# Mutating a minibinder against a PilZ domain protein

The target is a PilZ domain-containing protein from Pseudomonadota.

Target sequence: MVEKRAHQRVHPATGSEVSNVMTEKNIGRVVDISQNGFLLSSRESVKPGMILQLSLRLKELAPKTIELGAECIWSDHQDSGLTFAGFQIIDIGKIDEQLLTTVVQQLAVD

Starting binder: MIKIIKRRVVKVGDDLKVIVVLTEDGVYVEARPLNKKKFRKRFLERLLKQFKKALKEVKNDEEIKEILKELIKDVEEILKELQ

Computed backbone of the complex, before any changes:
């Protein structure tokens, strides 16, 4: 384990919710997450270049949520109607960042 | 599935916000108010890049072009203040 400097991706428990703070809609689930980004699965049309303010509800942190701003870097729309979208976290407050670190560390032990 | 053609909103000032959208496969953005100056700066820098990209991609809508130009101007002023 040497020196992985972070950005390790972990997989939250099934049933996470990601909500768009501006529209208050649930737009999907976290497939994986790291200190600097996450993968969203969504039935919404998410496109590269969108910059969203999101609230992540992970079962590992319930009832607390992580609020952050993120930019969609790539998306892949599938024939089933499901879209996978990669997000880079570009805005996160200290408290939310601590929560993110906590969940990433917690899930990485497993 | 998203067909929209317009939307808008805006604001800026202390409550940033934005939106824009347009679509038929172009433009977009969104955004939101920021609470913390350090993270607000990086957020604004990425947002500014996306505004400029969107401005290049607007085809035939002068209203959206003007909105994007104003947003660029406003965000650039905020960024100068944070330097």
């Amino acid at each position: 384990m040497v020196e992985k400097r972070a950005h390790q991706r972990v997989h939250p428990a099934t049933g996470s919710e990601v909500s768009n703070v501006m529209t208050e809609k649930n737009i999907g689930r976290v497939v994986d997450i790291s200190q600097n980004g996450f993968l969203l699965s969504s039935r919404e049309s998410v496109k590269p270049g969108m910059i969203l303010q999101l609230s992540l509800r992970l079962k590992e942190l319930a009832p607390k949520t992580i609020e952050l701003g993120a930019e969609c870097i790539w998306s892949d729309h599938q024939d089933s109607g499901l879209t996978f979208a990669g997000f880079q976290i570009i805005d996160i407050g200290k408290i939310d960042e601590q929560l993110l670190t906590t969940v990433v560390q917690q899930l990485a032990v497993d | 599935m998203i067909k929209i053609i317009k939307r808008r909103v805006v604001k800026v000032g202390d409550d940033l916000k934005v939106i824009v959208v347009l679509t038929e496969d172009g433009v977009y953005v969104e955004a939101r108010p920021l609470n913390k100056k350090k993270f607000r700066k990086r957020f604004l820098e990425r947002l500014l890049k996306q505004f400029k990209k969107a401005l290049k991609e607007v085809k035939n809508d002068e209203e959206i072009k003007e909105i994007l130009k104003e947003l660029i101007k406003d965000v650039e002023e905020i960024l100068k203040e944070l330097q």

All structures and outcomes here are computed predictions, with no experimental confirmation.

## Phe43 to Val

Phe43, in the binder's first helix, rests against target Ile51, Ile90 and Asp91. If the starting design, our first reference, acquires Val here, which way does predicted binding move?

Result: Downward. No reliable complex emerges, perhaps because valine is too short to cover the two isoleucines.

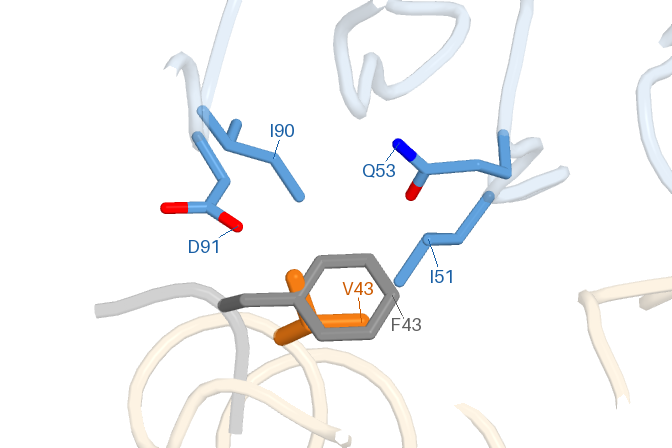
Phe43 to Val near target Ile51, Ile90 and Asp91, with the old side chain gray, the new one orange and target residues blue. Dashes in these pictures mark polar contacts in a single prediction; some don't hold up in repeat predictions, and the text doesn't count them.

## Glu30 to Asp

Binder loop residue Glu30 hydrogen-bonds to target Asn20 and touches Leu52. Is the Asp candidate predicted to bind better, worse or equivalently?

Result: Worse. Its placement becomes uncertain. Aspartate keeps the charge but is shorter, suggesting that reach matters.

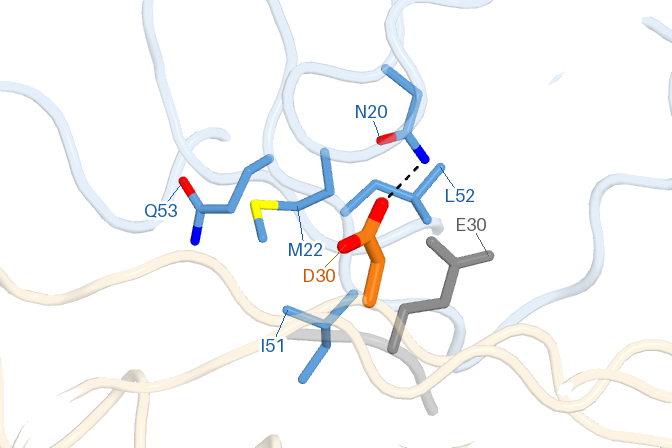
Glu30 to Asp near target Asn20 and Leu52.

## Arg32 to Pro, Phe39 to Tyr

In the binder's loops, Arg32 touches target Gln53, while Phe39 has no lasting partner. Do these mutations leave predicted binding unchanged?

Result: No, it drops, with no dependable docking. Proline may distort the backbone, but its effect cannot be separated from the tyrosine's.

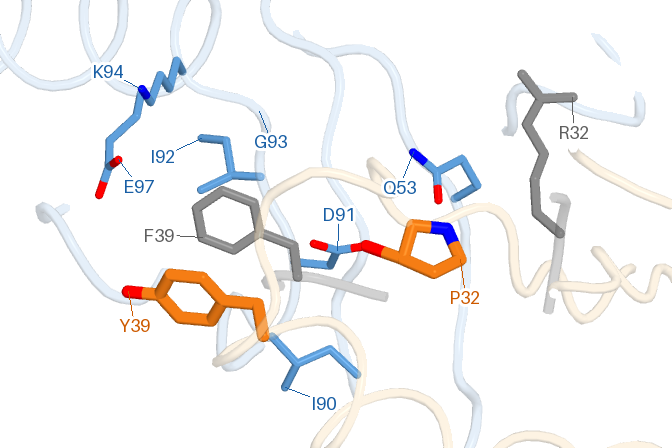
Arg32 to Pro and Phe39 to Tyr near target Gln53, Ile90 and Asp91.

## Glu24 to Lys, Arg46 to Lys, Gln50 to Arg

On the binder's first helix, Arg46 salt-bridges target Glu71 and touches Ile90. Binder Gln50 hydrogen-bonds to that glutamate and meets target Gly49 and Ile51. Binder Glu24, in a loop, makes no stable contact. Does this candidate show enhanced predicted affinity?

Result: No, diminished. The complex is uncertain, possibly because both partners of target Glu71 change together.

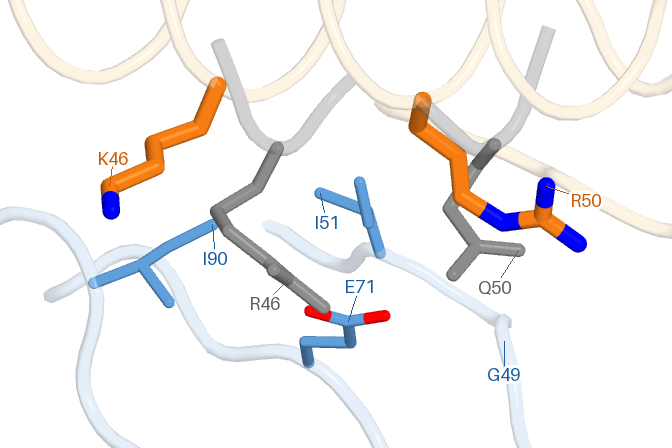
Arg46 to Lys and Gln50 to Arg near target Gly49, Ile51, Glu71 and Ile90.

## Arg32 to Met

Binder Arg32 leans on target Gln53. Is methionine here likely to harm binding?

Result: No, the predicted benefit is large, and this becomes the reference. Met32 keeps target Gln53 and adds Val21 and Met22, a hydrophobic patch that probably prefers an uncharged neighbor. Elsewhere, binder Arg42 gains a hydrogen bond to target Gln88, while binder Ile2 loses touch with target Ser45.

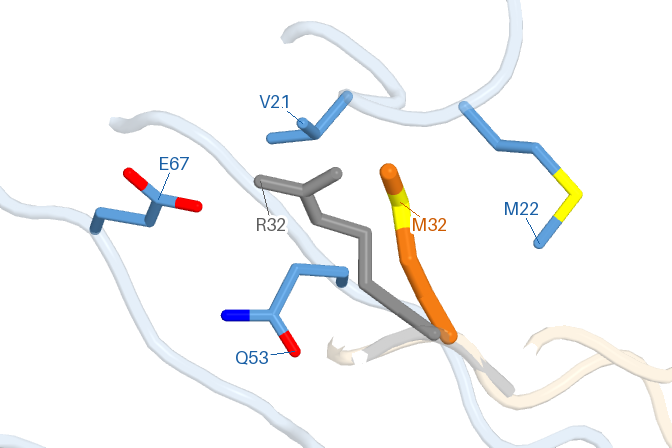
Arg32 to Met near target Val21, Met22 and Gln53.

## Glu30 to Leu

Binder Glu30 engages target Asn20 and Leu52. With leucine in its place, where does predicted binding go?

Result: Sharply downward, with no convincing fit. Leucine cannot supply the side-chain hydrogen bond. Given the aspartate result, both polarity and length seem important.

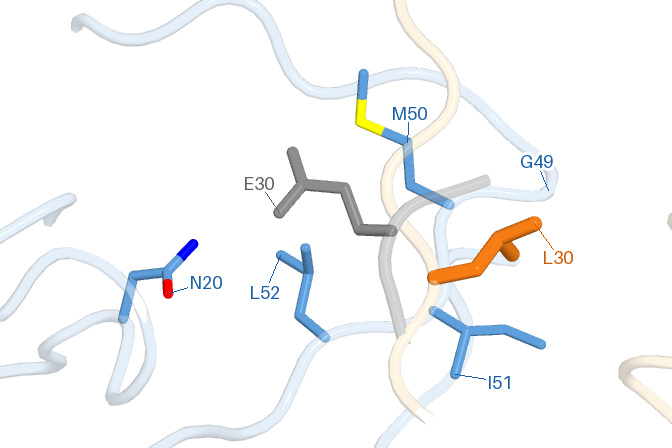
Glu30 to Leu, overlaid on the earlier design's pose, near target Asn20 and Leu52.

## Ala31 to Glu, Phe43 to Arg, Arg46 to Glu

Binder Ala31 shares a backbone hydrogen bond with target Ile51. Binder Phe43 and Arg46 both cover target Ile90, with the arginine also pairing with target Glu71. Is this a better, worse or equivalent binder?

Result: Far worse in the prediction, which settles on no clear arrangement. New charges near hydrophobic surface and repulsion from target Glu71 could both contribute.

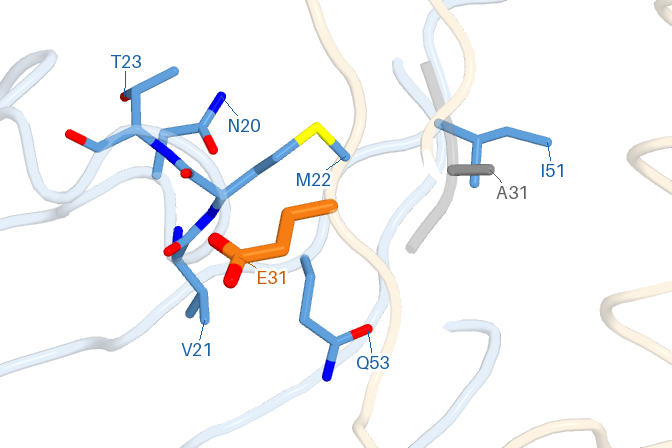
Ala31 to Glu, overlaid on the earlier design's pose, near target Val21, Met22 and Ile51.

## Met32 to Pro, Arg46 to His

Binder Met32 contacts target Val21, Met22 and Gln53, and binder Arg46 bridges to target Glu71. Does predicted binding stay the same?

Result: No, it falls steeply. The binder cannot be placed reliably, plausibly because neither replacement reaches as far as the original.

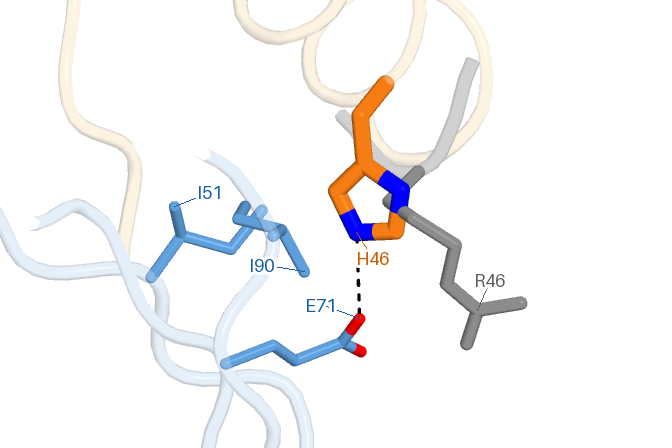
Arg46 to His near target Ile51, Glu71 and Ile90.

## Val29 to Met, Leu47 to Ile, Gln50 to Ser

All three binder residues meet target Ile51: Val29 through a backbone hydrogen bond, Leu47 and Gln50 from the first helix. Is predicted affinity enhanced over the reference?

Result: No, greatly diminished, with no trustworthy complex. The fit around target Ile51 may suffer, and serine may fall short of target Glu71.

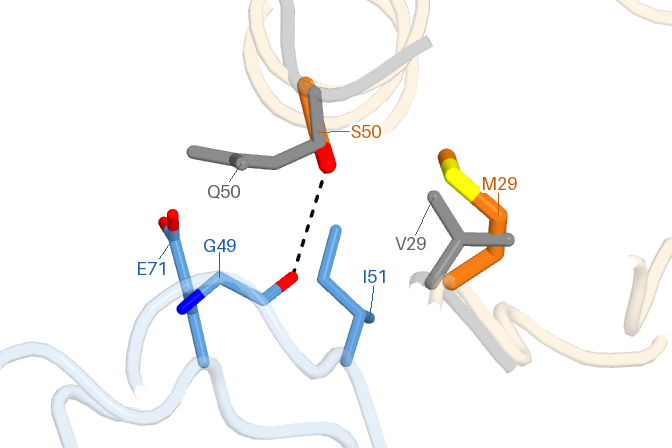
Val29 to Met and Gln50 to Ser near target Gly49, Ile51 and Glu71.

## Asp25 to Glu, Pro33 to Val

In the binder's loops, Asp25 now only grazes target Lys47, and Pro33 brushes target Gln53 and Asp91. Are these mutations likely to hurt binding?

Result: Yes, they are predicted to be harmful. Neither new residue holds a contact, although binder Phe43 picks up target Gly69. These small shifts do not clearly explain the decline.

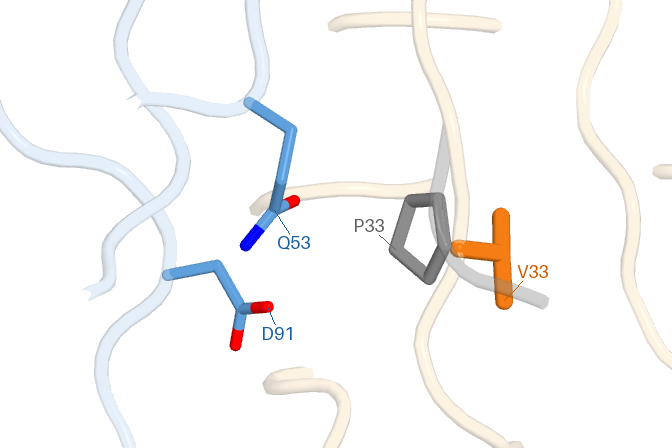
Pro33 to Val near target Gln53 and Asp91.

## Val29 to Met, Arg46 to Trp

Binder Val29 pairs with the backbone of target Ile51, and binder Arg46 with the charge of target Glu71. Which direction would these mutations push predicted binding?

Result: Far downward, leaving the docking unresolved. Tryptophan cannot form the salt bridge, though added bulk at either position may also matter.

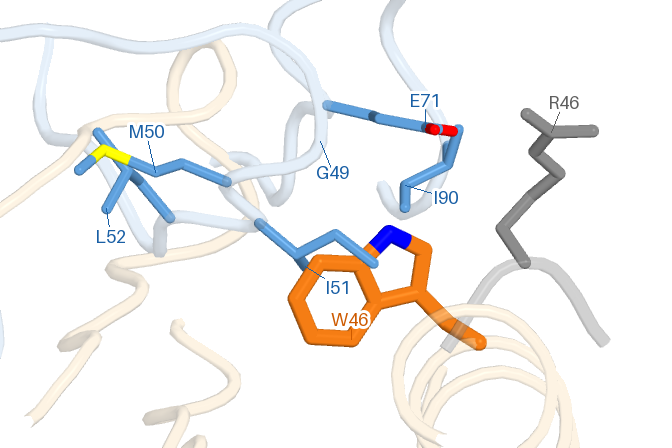
Arg46 to Trp, overlaid on the earlier design's pose, near target Ile51, Glu71 and Ile90.

## Arg46 to Met

Here binder Arg46, which contacts target Glu71 and Ile90, changes alone. Is predicted binding better, worse or equivalent?

Result: Far worse, without a well-defined complex. Methionine is long but uncharged, which points to the salt bridge as an important contribution in this reference.

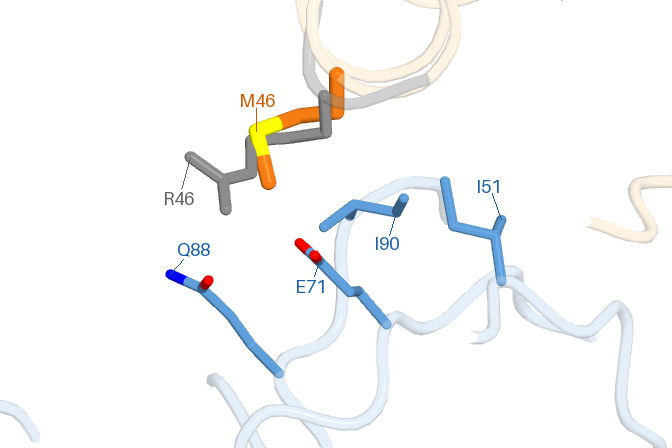
Arg46 to Met near target Glu71, Gln88 and Ile90.

## Met1 to Gln, Ile2 to Leu

Neither of the binder's first two residues consistently touches the target in the reference. Does replacing them leave predicted binding unchanged?

Result: No, it rises, and both mutations join Met32 in the reference. Gln1 skims target Ser45, while binder Leu2 settles against target Ser45 and Lys47. Leucine's shape may fit this edge better, but neither mutation is tested alone.

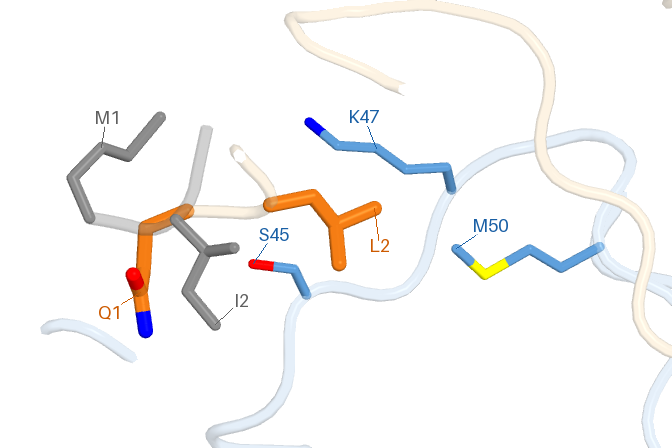
Met1 to Gln and Ile2 to Leu near target Ser45, Lys47 and Met50.

## Arg46 to Val, Gln50 to His

Binder Arg46 and Gln50 hold target Glu71 by a salt bridge and a hydrogen bond, respectively. Does this candidate have enhanced predicted affinity?

Result: No, diminished. His50 preserves glutamine's contacts, and Val46 still touches target Glu71 and Ile90, but the salt bridge disappears. Binder Arg42 also loses its hydrogen bond to the backbone of target Ile89, and binder Phe43 leaves target Ile51. These losses probably add up.

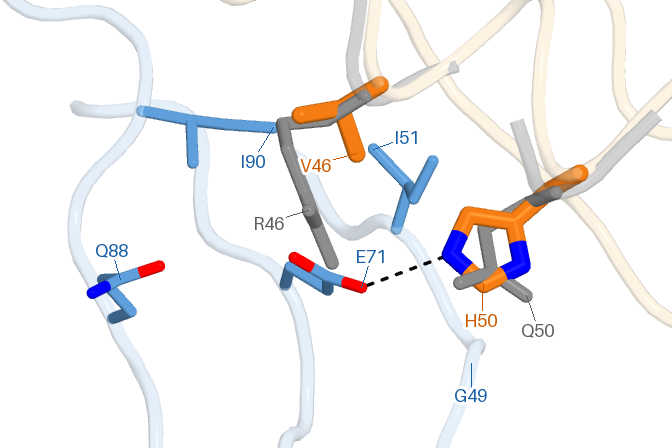
Arg46 to Val and Gln50 to His near target Ile51, Glu71 and Ile90.

## Met32 to Glu, Arg40 to Met

Binder Met32 covers target Val21, Met22 and Gln53. Binder loop residue Arg40 touches target Asp91 and hydrogen-bonds to the backbone of Ile92. Is changing both likely to be harmful?

Result: Yes, the predicted loss is large, and no credible fit remains. A charge against the hydrophobic patch could be responsible, as could losing the hydrogen bond.

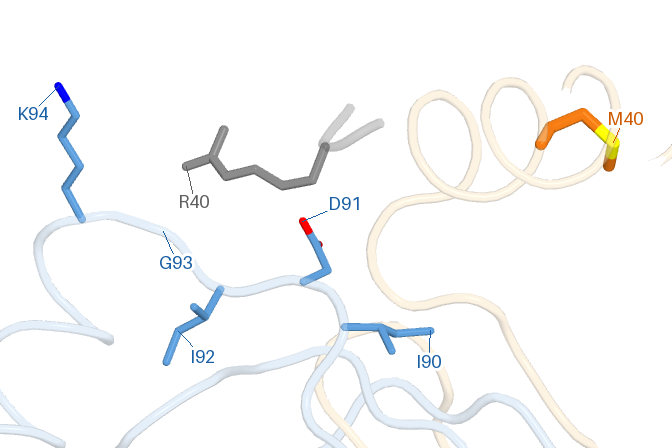
Arg40 to Met, overlaid on the earlier design's pose, near target Asp91 and Ile92.

## Val21 to Ile, Arg40 to Ser, Ile67 to Leu

Binder Arg40 engages target Asp91 and Ile92. The binder's own Val21, in a loop, and Ile67, in its second helix, lack persistent target contacts. Which way does predicted binding move?

Result: Upward, and all three mutations are kept. Ser40 still touches target Asp91 and now hydrogen-bonds to the backbone of target Ile90. A small polar group may fit better there, though binder Ile21 and Leu67, still without stable target contacts, could help indirectly.

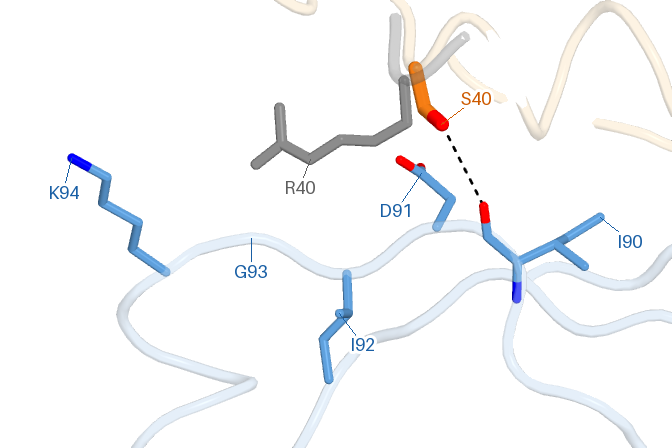
Arg40 to Ser near target Ile90, Asp91 and Ile92.

## What this target wants from a binder

The best design carries Met1 to Gln, Ile2 to Leu, Val21 to Ile, Arg32 to Met, Arg40 to Ser and Ile67 to Leu. It is predicted to bind far better than the start, with a confidently modelled interface.

Final binder: QLKIIKRRVVKVGDDLKVIVILTEDGVYVEAMPLNKKKFSKRFLERLLKQFKKALKEVKNDEEIKELLKELIKDVEEILKELQ

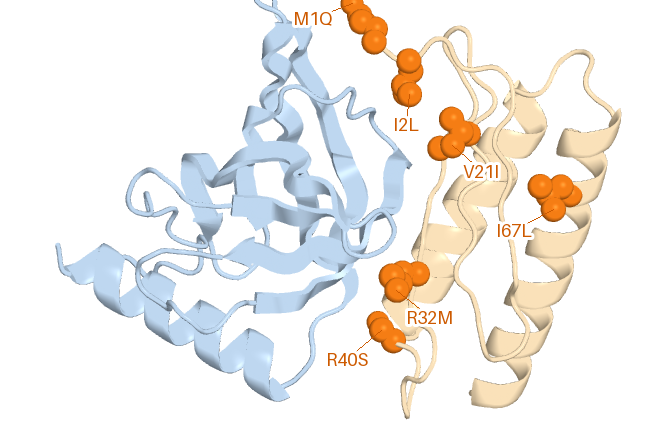
The final complex, with the target pale blue, the binder pale orange and side chains that differ from the start as orange spheres.

The predictions favor a binder that surrounds target Ile51, with backbone hydrogen bonds from binder Val29 and Ala31 and hydrophobic cover from Phe43 and Leu47. A flexible, nonpolar methionine at binder position 32, facing target Val21 and Met22, gives the clearest gain from a single mutation.

Around this core, they favor polar side chains of the right reach: binder Glu30 for target Asn20, binder Arg46 and Gln50 for target Glu71, and binder Arg42 for target Gln88. Binder Leu2 and Ser40 appear to help at the edges, though each arrives with other mutations.

They disfavor shrinking binder Phe43, shortening Glu30 or making it nonpolar, and removing the charge of Arg46. Proline and glutamate at position 32 also look risky, although both are tested only in combinations.